A binder for this site on the putative ATP-dependent zinc protease domain-containing protein from Flavobacteriales has a mixed surface to satisfy. Exposed strand backbone needs hydrogen-bond partners, while aromatic and aliphatic side chains lie among lysines, arginines and a few acids, which are costly to bury unpaired. All structures and binding effects here are computed, and only experiment could confirm them.

The target sequence: MMKRIIGGSDRIDFPELELENVEARIDSGAKSSSIRASYIKETEKEGKKILRFCLLGNRKKTYYFDQYWTREVKSSNGQTQKRFVVKLRVEIFGHKTLTDFTLARRKEMRYPVLLGRRLLRNRYVVDVSKKNLSYDQKKINKDANSNIIS

The starting 65-residue minibinder: MKTYRVSFIEDIDEDGNKIFILYLAIIEPSDDGTITIYQHPIQFESEEDYLFFKKLYEEWKRKNQ

Modelled complex:
């Protein structure tokens, strides 16, 4: 299986969420990926349980997911907390992958997205000396297409 | 308007066992900026069945672009 090199950080897309170029750190020390979320509430839509939240501090865009669960997440200090989990489709190097993201409320996250081992395993080798490899490739592809059209 | 997406994933259950799932997602954006995502997981009883259906889907998708 060929693994692509990914840097220590990147800018990634969530096309189904209409989010582009979201700053992410590659975090091989974390099992699960995470994304900064707010206004997280269990509610109902048409009589069915649904999870409501906003992402990345944007209060103007609300997401509803009918499939969600909770997972215990262990912090670096050994404390365990429960977080809501949803499956999000992420696009990196033009490849779309559906994977688990825990919803993190804390603003102390320097990067709004952390990409964990569930996503990285069997897909990437991490080169911490690099950054934005996916984003740079996306820009090169976009520029090449513009030259062809113009 | 609604869009539909299919994903084949491998996951781990509460007991640590490998499980094989097809996810059908329905993405419903609305005018007020809300996006609703309905996800329908279909778990296969065996890896063999999962791989068979995944191969069939990928072949069908390749033929129909």
């Amino acid at each position: 299986m060929m693994k692509r090199i990914i840097g220590g950080s990147d800018r990634i897309d969530f096309p189904e969420l209409e989010l582009e170029n979201v700053e992410a750190r590659i975090d091989s020390g974390a099992k699960s990926s995470s994304i900064r979320a707010s206004y997280i509430k269990e509610t109902e839509k048409e009589g069915k349980k649904i999870l409501r939240f906003c992402l990345l501090g944007n209060r103007k865009k609300t997401y509803y997911f009918d499939q969600y669960w909770t997972r215990e997440v262990k912090s670096s200090n050994g404390q365990t907390q429960k977080r809501f989990v949803v499956k999000l489709r992420v696009e990196i190097f033009g490849h779309k992958t559906l994977t688990d993201f825990t919803l993190a409320r804390r603003k102390e996250m320097r990067y709004p997205v952390l990409l964990g081992r569930r996503l990285l395993r069997n897909r990437y080798v991490v080169d911490v000396s690099k950054k934005n490899l996916s984003y740079d490739q996306k820009k090169i592809n976009k520029d090449a297409n513009s030259n062809i059209i113009s | 308007m609604k869009t539909y997406r299919v994903s084949f994933i491998e996951d781990i259950d509460e007991d640590g066992n490998k499980i094989f799932i097809l996810y059908l997602a329905i993405i419903e954006p609305s005018d007020d900026g809300t996006i609703t995502i309905y996800q329908h997981p279909i778990q296969f009883e065996s890896e063999e069945d999962y791989l068979f259906f995944k191969k069939l889907y990928e072949e069908w998708k390749r033929k129909n672009q």

The binder's third strand pairs with the target backbone at T62, Y64 and D66, while its first strand lies over target K87, R89 and L98. Every edit is to the binder, and each round is compared with the parent, the best design so far.

In round 1, I9H/T34Q is predicted to diminish binding. Binder I9 rests against target K87 and L98, which the more polar histidine only grazes. Q34 keeps threonine's contact with target Y64, so position 9 is the likelier cause. The starting design remains the parent.

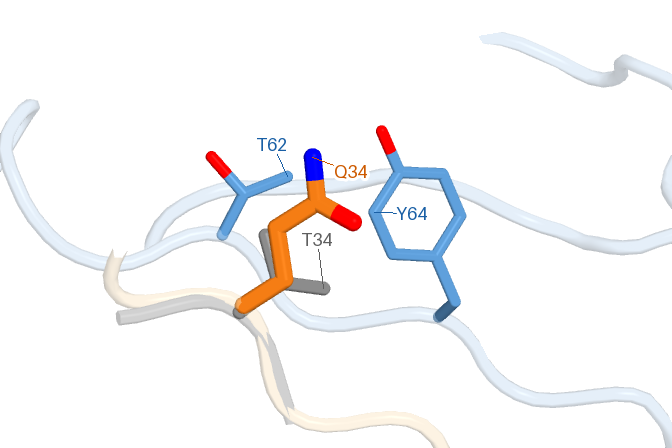
T34Q near target T62 and Y64, with the old side chain gray, the new one orange and target residues blue. Dashes in these pictures mark polar contacts in a single prediction; the text goes by what most predictions agree on, which may be fewer bonds.

Round 2, V6Q/D11Q/I35Q/I37V, is also predicted to diminish binding. The third strand slips two residues along the target, so position 35 pairs with target K60 and T62 instead of T62 and Y64. Neutral Q11 gives up the salt bridges to target K87 and R118, and Q6 makes no lasting contact.

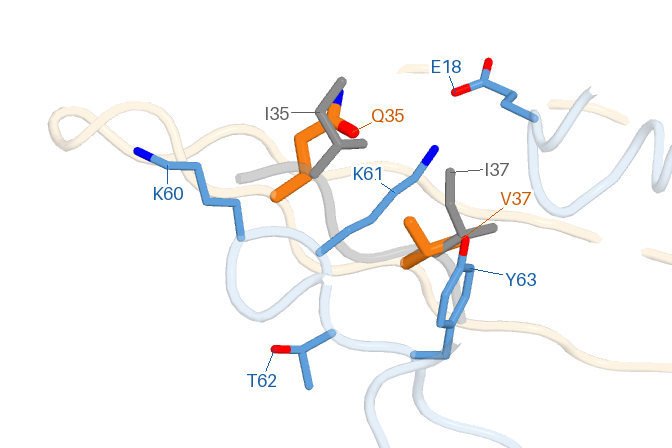
I35Q/I37V near target E18 and K60 to Y63, with the old binder laid onto the new pose.

D32Q/Q39L, in round 3, is predicted to diminish binding sharply, and no reliable complex emerges. Binder D32 only brushes the target, but Q39 hydrogen-bonds to the backbone of target K87. Leucine has no polar group to do that, which may be the problem.

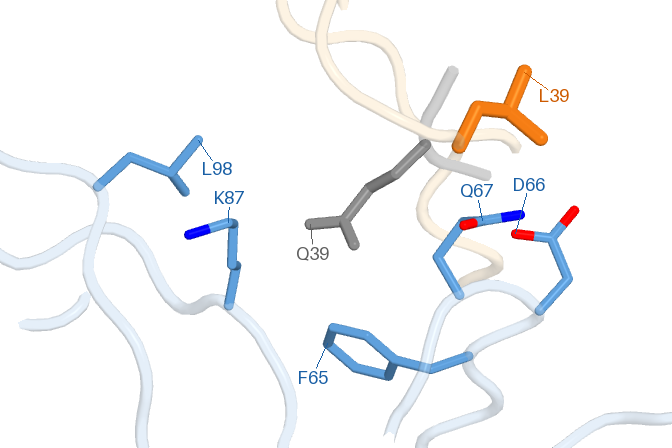
Q39L near target F65, D66, Q67, K87 and L98.

For round 4, V6A/S7Y/D11N/I35E, the prediction is greatly diminished binding, again without a trustworthy pose. In the parent, binder I35 sits against target L17, E18 and Y63, so glutamate would put a charge by a hydrophobic patch and another acid. A bulkier residue 7 and an uncharged residue 11 could also contribute.

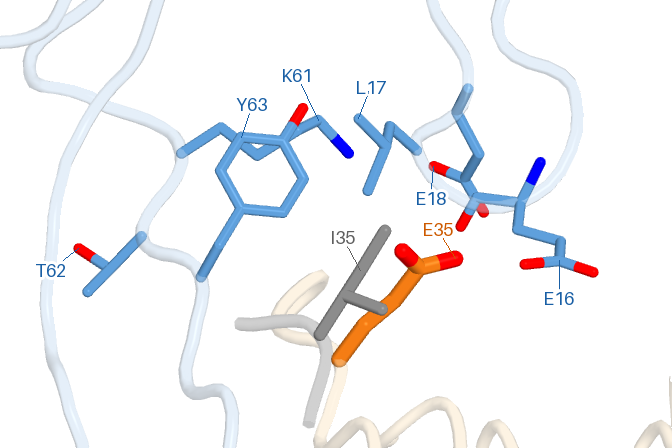
I35E near target E16 to E18 and K61 to Y63, with the variant laid onto the parent's pose.

Round 5 brings S7T/T36I/Q43E/Q65A, which is predicted to diminish binding. Binder I36 still lies on target Y64 but cannot make threonine's hydrogen bond to target K45. T7 trades contact with target L98 for a hydrogen bond to target R89, and the other two edits lie off the interface.

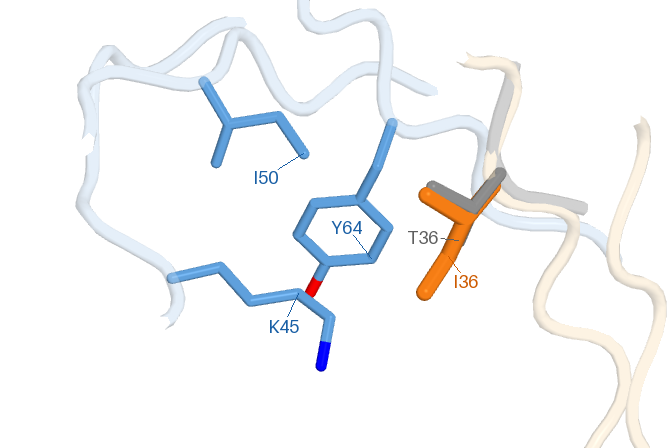
T36I near target K45, I50 and Y64.

G33A/T36G is predicted to diminish binding in round 6. Glycine loses the same hydrogen bond to target K45 and most of the contact with target Y64, and it generally suits a strand poorly. A33 stays at the fringe, while the pose shifts and binder D11 exchanges target R118 for H95 and R123.

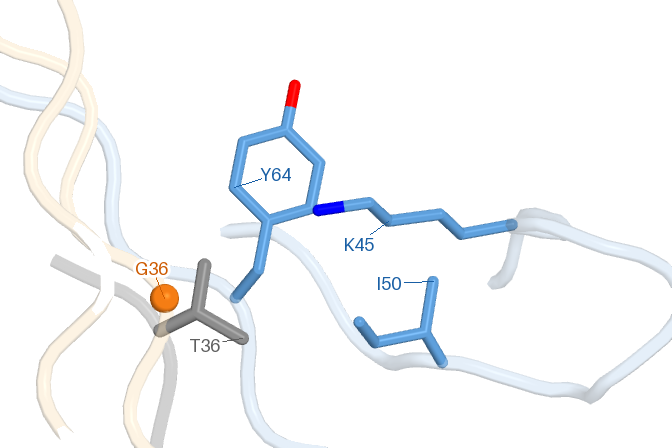
T36G near target K45, I50 and Y64.

In round 7, S7F/I27T/I35D/I37V is predicted to diminish binding severely, leaving the pose uncertain. As in round 4, an aromatic at 7 arrives with an acid at 35, so their effects cannot be separated. The smaller residues at 27 and 37 might also loosen contact with target E16 and F65.

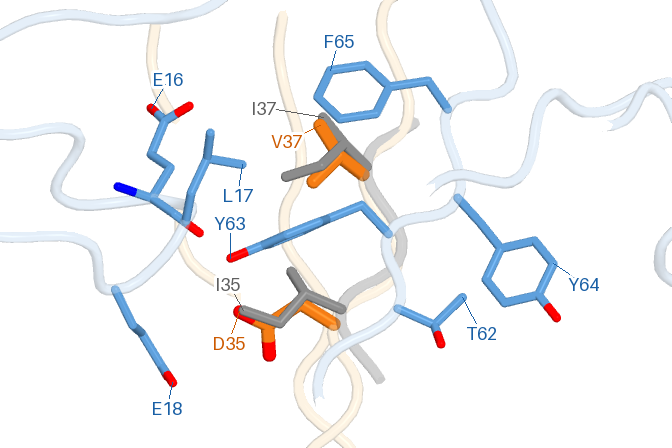
I35D/I37V near target E16 to E18 and T62 to F65, with the variant laid onto the parent's pose.

Round 8, S7V/F53M, is predicted to boost binding and becomes the parent. Valine touches target L98 as serine does, but is more hydrophobic and favors a strand, a plausible advantage. Binder R5 leaves target R89 and forms a salt bridge with target E16. M53 makes no lasting target contact, though an indirect effect is possible.

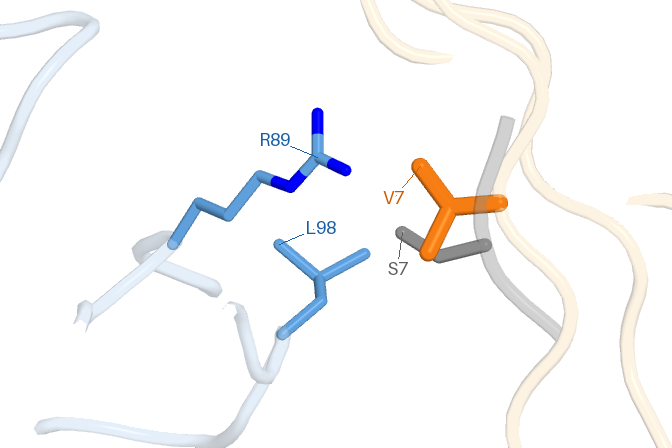
S7V near target R89 and L98.

I35V/E45K, in round 9, is predicted to boost binding further and is carried forward. Valine keeps the backbone pairing with target T62 and Y64 but sheds isoleucine's side-chain contacts, and the binder's new K45 stays off the interface. The pose shifts: binder V7 moves from target L98 to R89 and K96, and binder I9 also settles on K96. The smaller side chain may permit this reseating, but the contacts alone do not explain the gain.

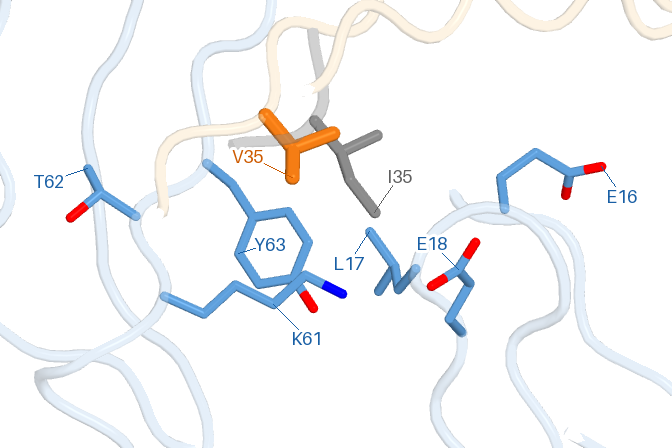
I35V near target E16 to E18 and K61 to Y63.

With I9L/Y38F in round 10, binding is predicted to diminish steeply. Leucine only skims target K96, and binder V7 loses that contact too. Phenylalanine stays on target D66 but lacks the hydroxyl that bonds to target K45, whose salt bridge with binder E28 also disappears. Two conservative edits thus disturb both sides of the interface.

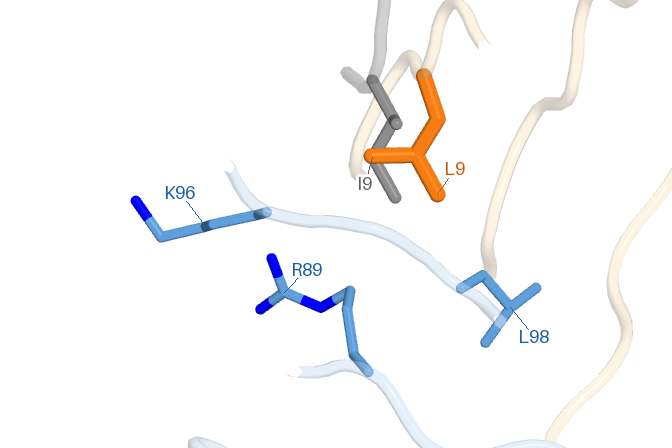
I9L near target R89, K96 and L98.

Round 11, K18E/P41D, is predicted to leave binding about the same, so the parent stays. Aspartate keeps proline's contact with target L98 and adds a salt bridge to target K87, while binder position 18 stays out of contact. An exposed ion pair may barely repay the water it displaces.

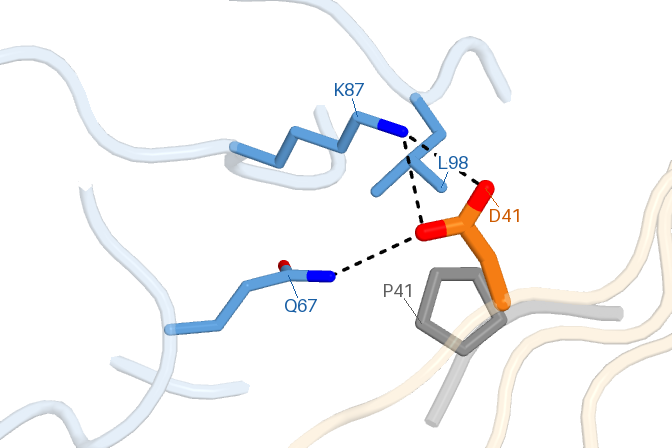
P41D near target Q67, K87 and L98.

I12T/E14D/V35I/Q39E is predicted to diminish binding greatly in round 12. Binder E39 loses its hydrogen bonds to target D66, Q67 and K87, the restored I35 no longer pairs with target Y64, and the shorter D14 scarcely reaches target R118 and N122. T12 keeps its backbone bond to target R123, but binder D11 loses its bonds to target H95 and T97.

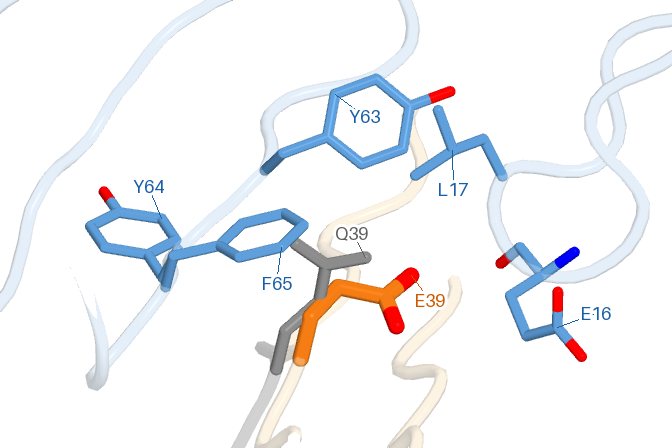
Q39E near target E16, L17 and Y63 to F65, with the old binder laid onto the new pose.

In round 13, I9Q/G33S is predicted to diminish binding drastically, with no dependable pose. Glutamine replaces a branched hydrocarbon lying along target K96, and serine adds a side chain where binder G33 pairs with target T62. Either could be responsible.

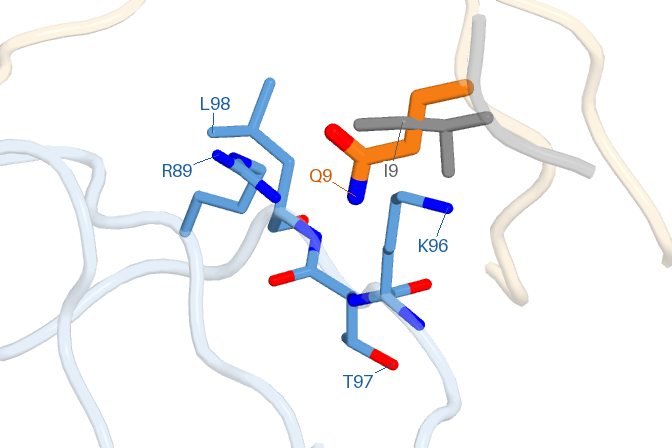
I9Q near target R89 and K96 to L98, with the variant laid onto the parent's pose.

Round 14, E28I/P41D, is predicted to leave binding essentially unchanged and is not kept. Binder D41 again pairs with target K87, while I28 forfeits the salt bridge to target K45. The two may cancel, or both may matter little.

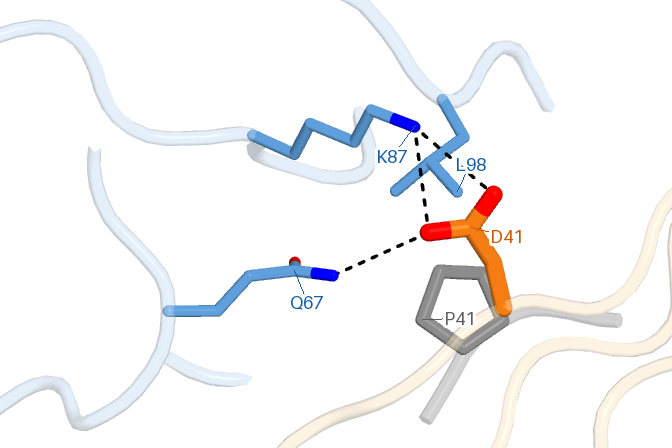
P41D near target Q67, K87 and L98.

For E10L/D11E/E14Y/E28Q in round 15, binding is predicted to diminish markedly. Binder E11 keeps the charge yet loses aspartate's hydrogen bonds to target H95 and T97 and its salt bridge to target R123, suggesting that length matters here. Y14 lies against the target's arginines, L10 and Q28 make no lasting contact, and the shifted pose separates binder R5 from target E16.

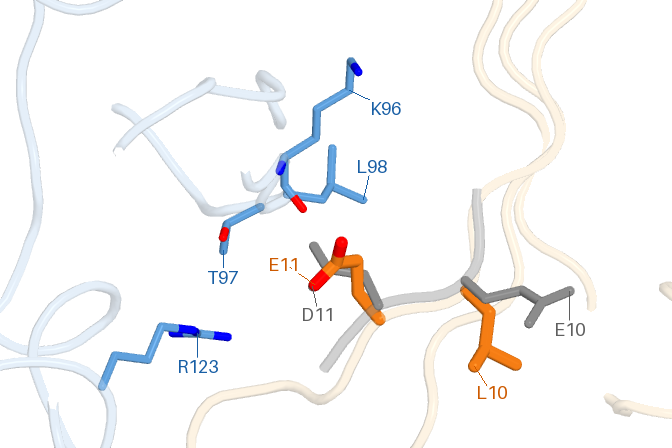
D11E/E10L near target K96 to L98 and R123, with the old binder laid onto the new pose.

Round 16, P29S/S30E/P41D/L56A, is predicted to boost binding and becomes the parent. Binder D41 bridges to target K87, V35 gains contact with target Y63, and I37 with target E16. Since P41D brings no net gain in rounds 11 and 14, its companions probably matter, although only E30 even brushes the target. Removing a strand proline might help the sheet settle.

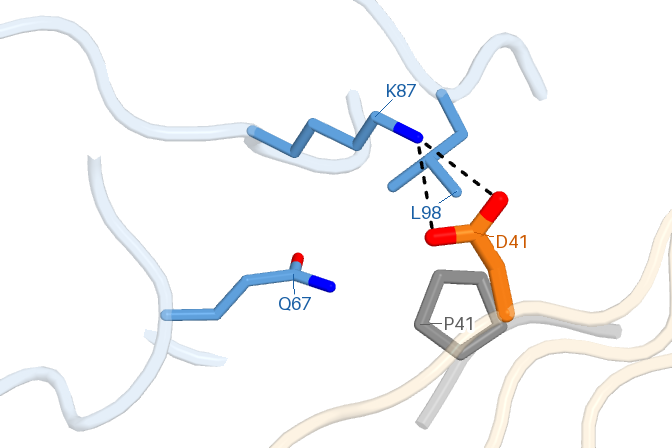
P41D near target Q67, K87 and L98.

I12V/L24I/S46N/E47K, in round 17, is predicted to make little difference to binding and is not adopted. Binder V12 touches target N122 and keeps the bond to target R123, which uses the binder's backbone and so can survive a side-chain change. The other three positions stay clear of the target.

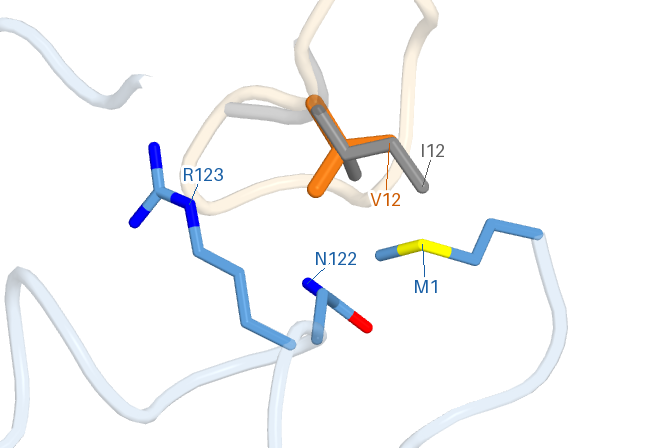
I12V near target M1, N122 and R123.

In round 18, D11T/T36N is predicted to diminish binding, and the parent stands. Binder T11 replaces the network with target H95, T97 and R123 with a hydrogen bond to the backbone of target K96. N36 stays on target Y64 but misses target K45, and the pose shifts.

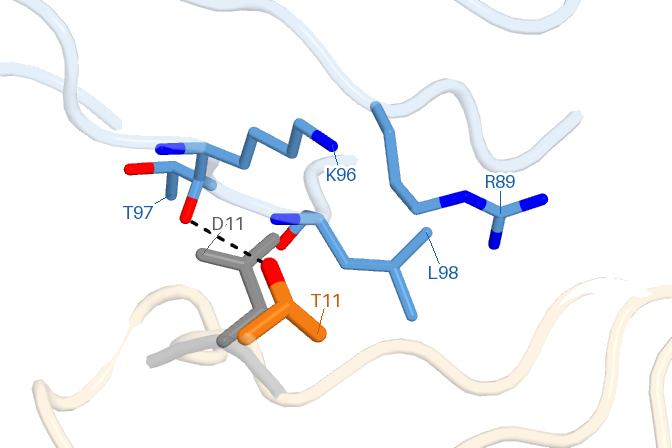
D11T near target R89 and K96 to L98, with the old binder laid onto the new pose.

The best design overall comes from round 16 and carries S7V/P29S/S30E/I35V/P41D/E45K/F53M/L56A. It has a confidently modelled interface and is predicted to bind far better than the start.

Its sequence: MKTYRVVFIEDIDEDGNKIFILYLAIIESEDDGTVTIYQHDIQFKSEEDYLFMKKAYEEWKRKNQ

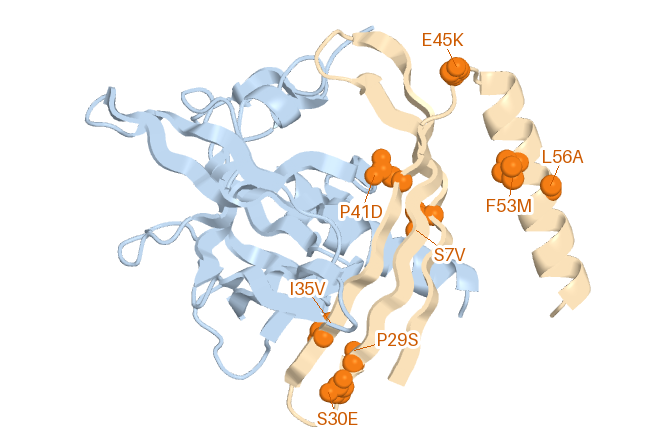
The final complex, with the target pale blue, the binder pale orange and side chains that differ from the start as orange spheres.

The predictions favor a binder whose residues 33 to 39 pair with the target strand from T62 to D66. That segment does best with valine at 35, threonine at 36 to reach target K45, tyrosine at 38 over target D66, and glutamine at 39 to bond the backbone of target K87. On the first strand, they favor branched hydrophobics, V7 and I9, along target R89 and K96, and aspartate at 11 for target H95, T97 and R123. Complementary charges line the rim, with binder R5 against target E16 and binder E14, D15, E28 and D41 against target R118, R121, K45 and K87, though an added salt bridge need not help.

The predictions disfavor aromatics at 7, polar or acidic residues at 35, and every replacement tried at 9, 11, 36 and 39, even conservative ones. Each was tested alongside other edits, so these cautions are inferred from recurring patterns.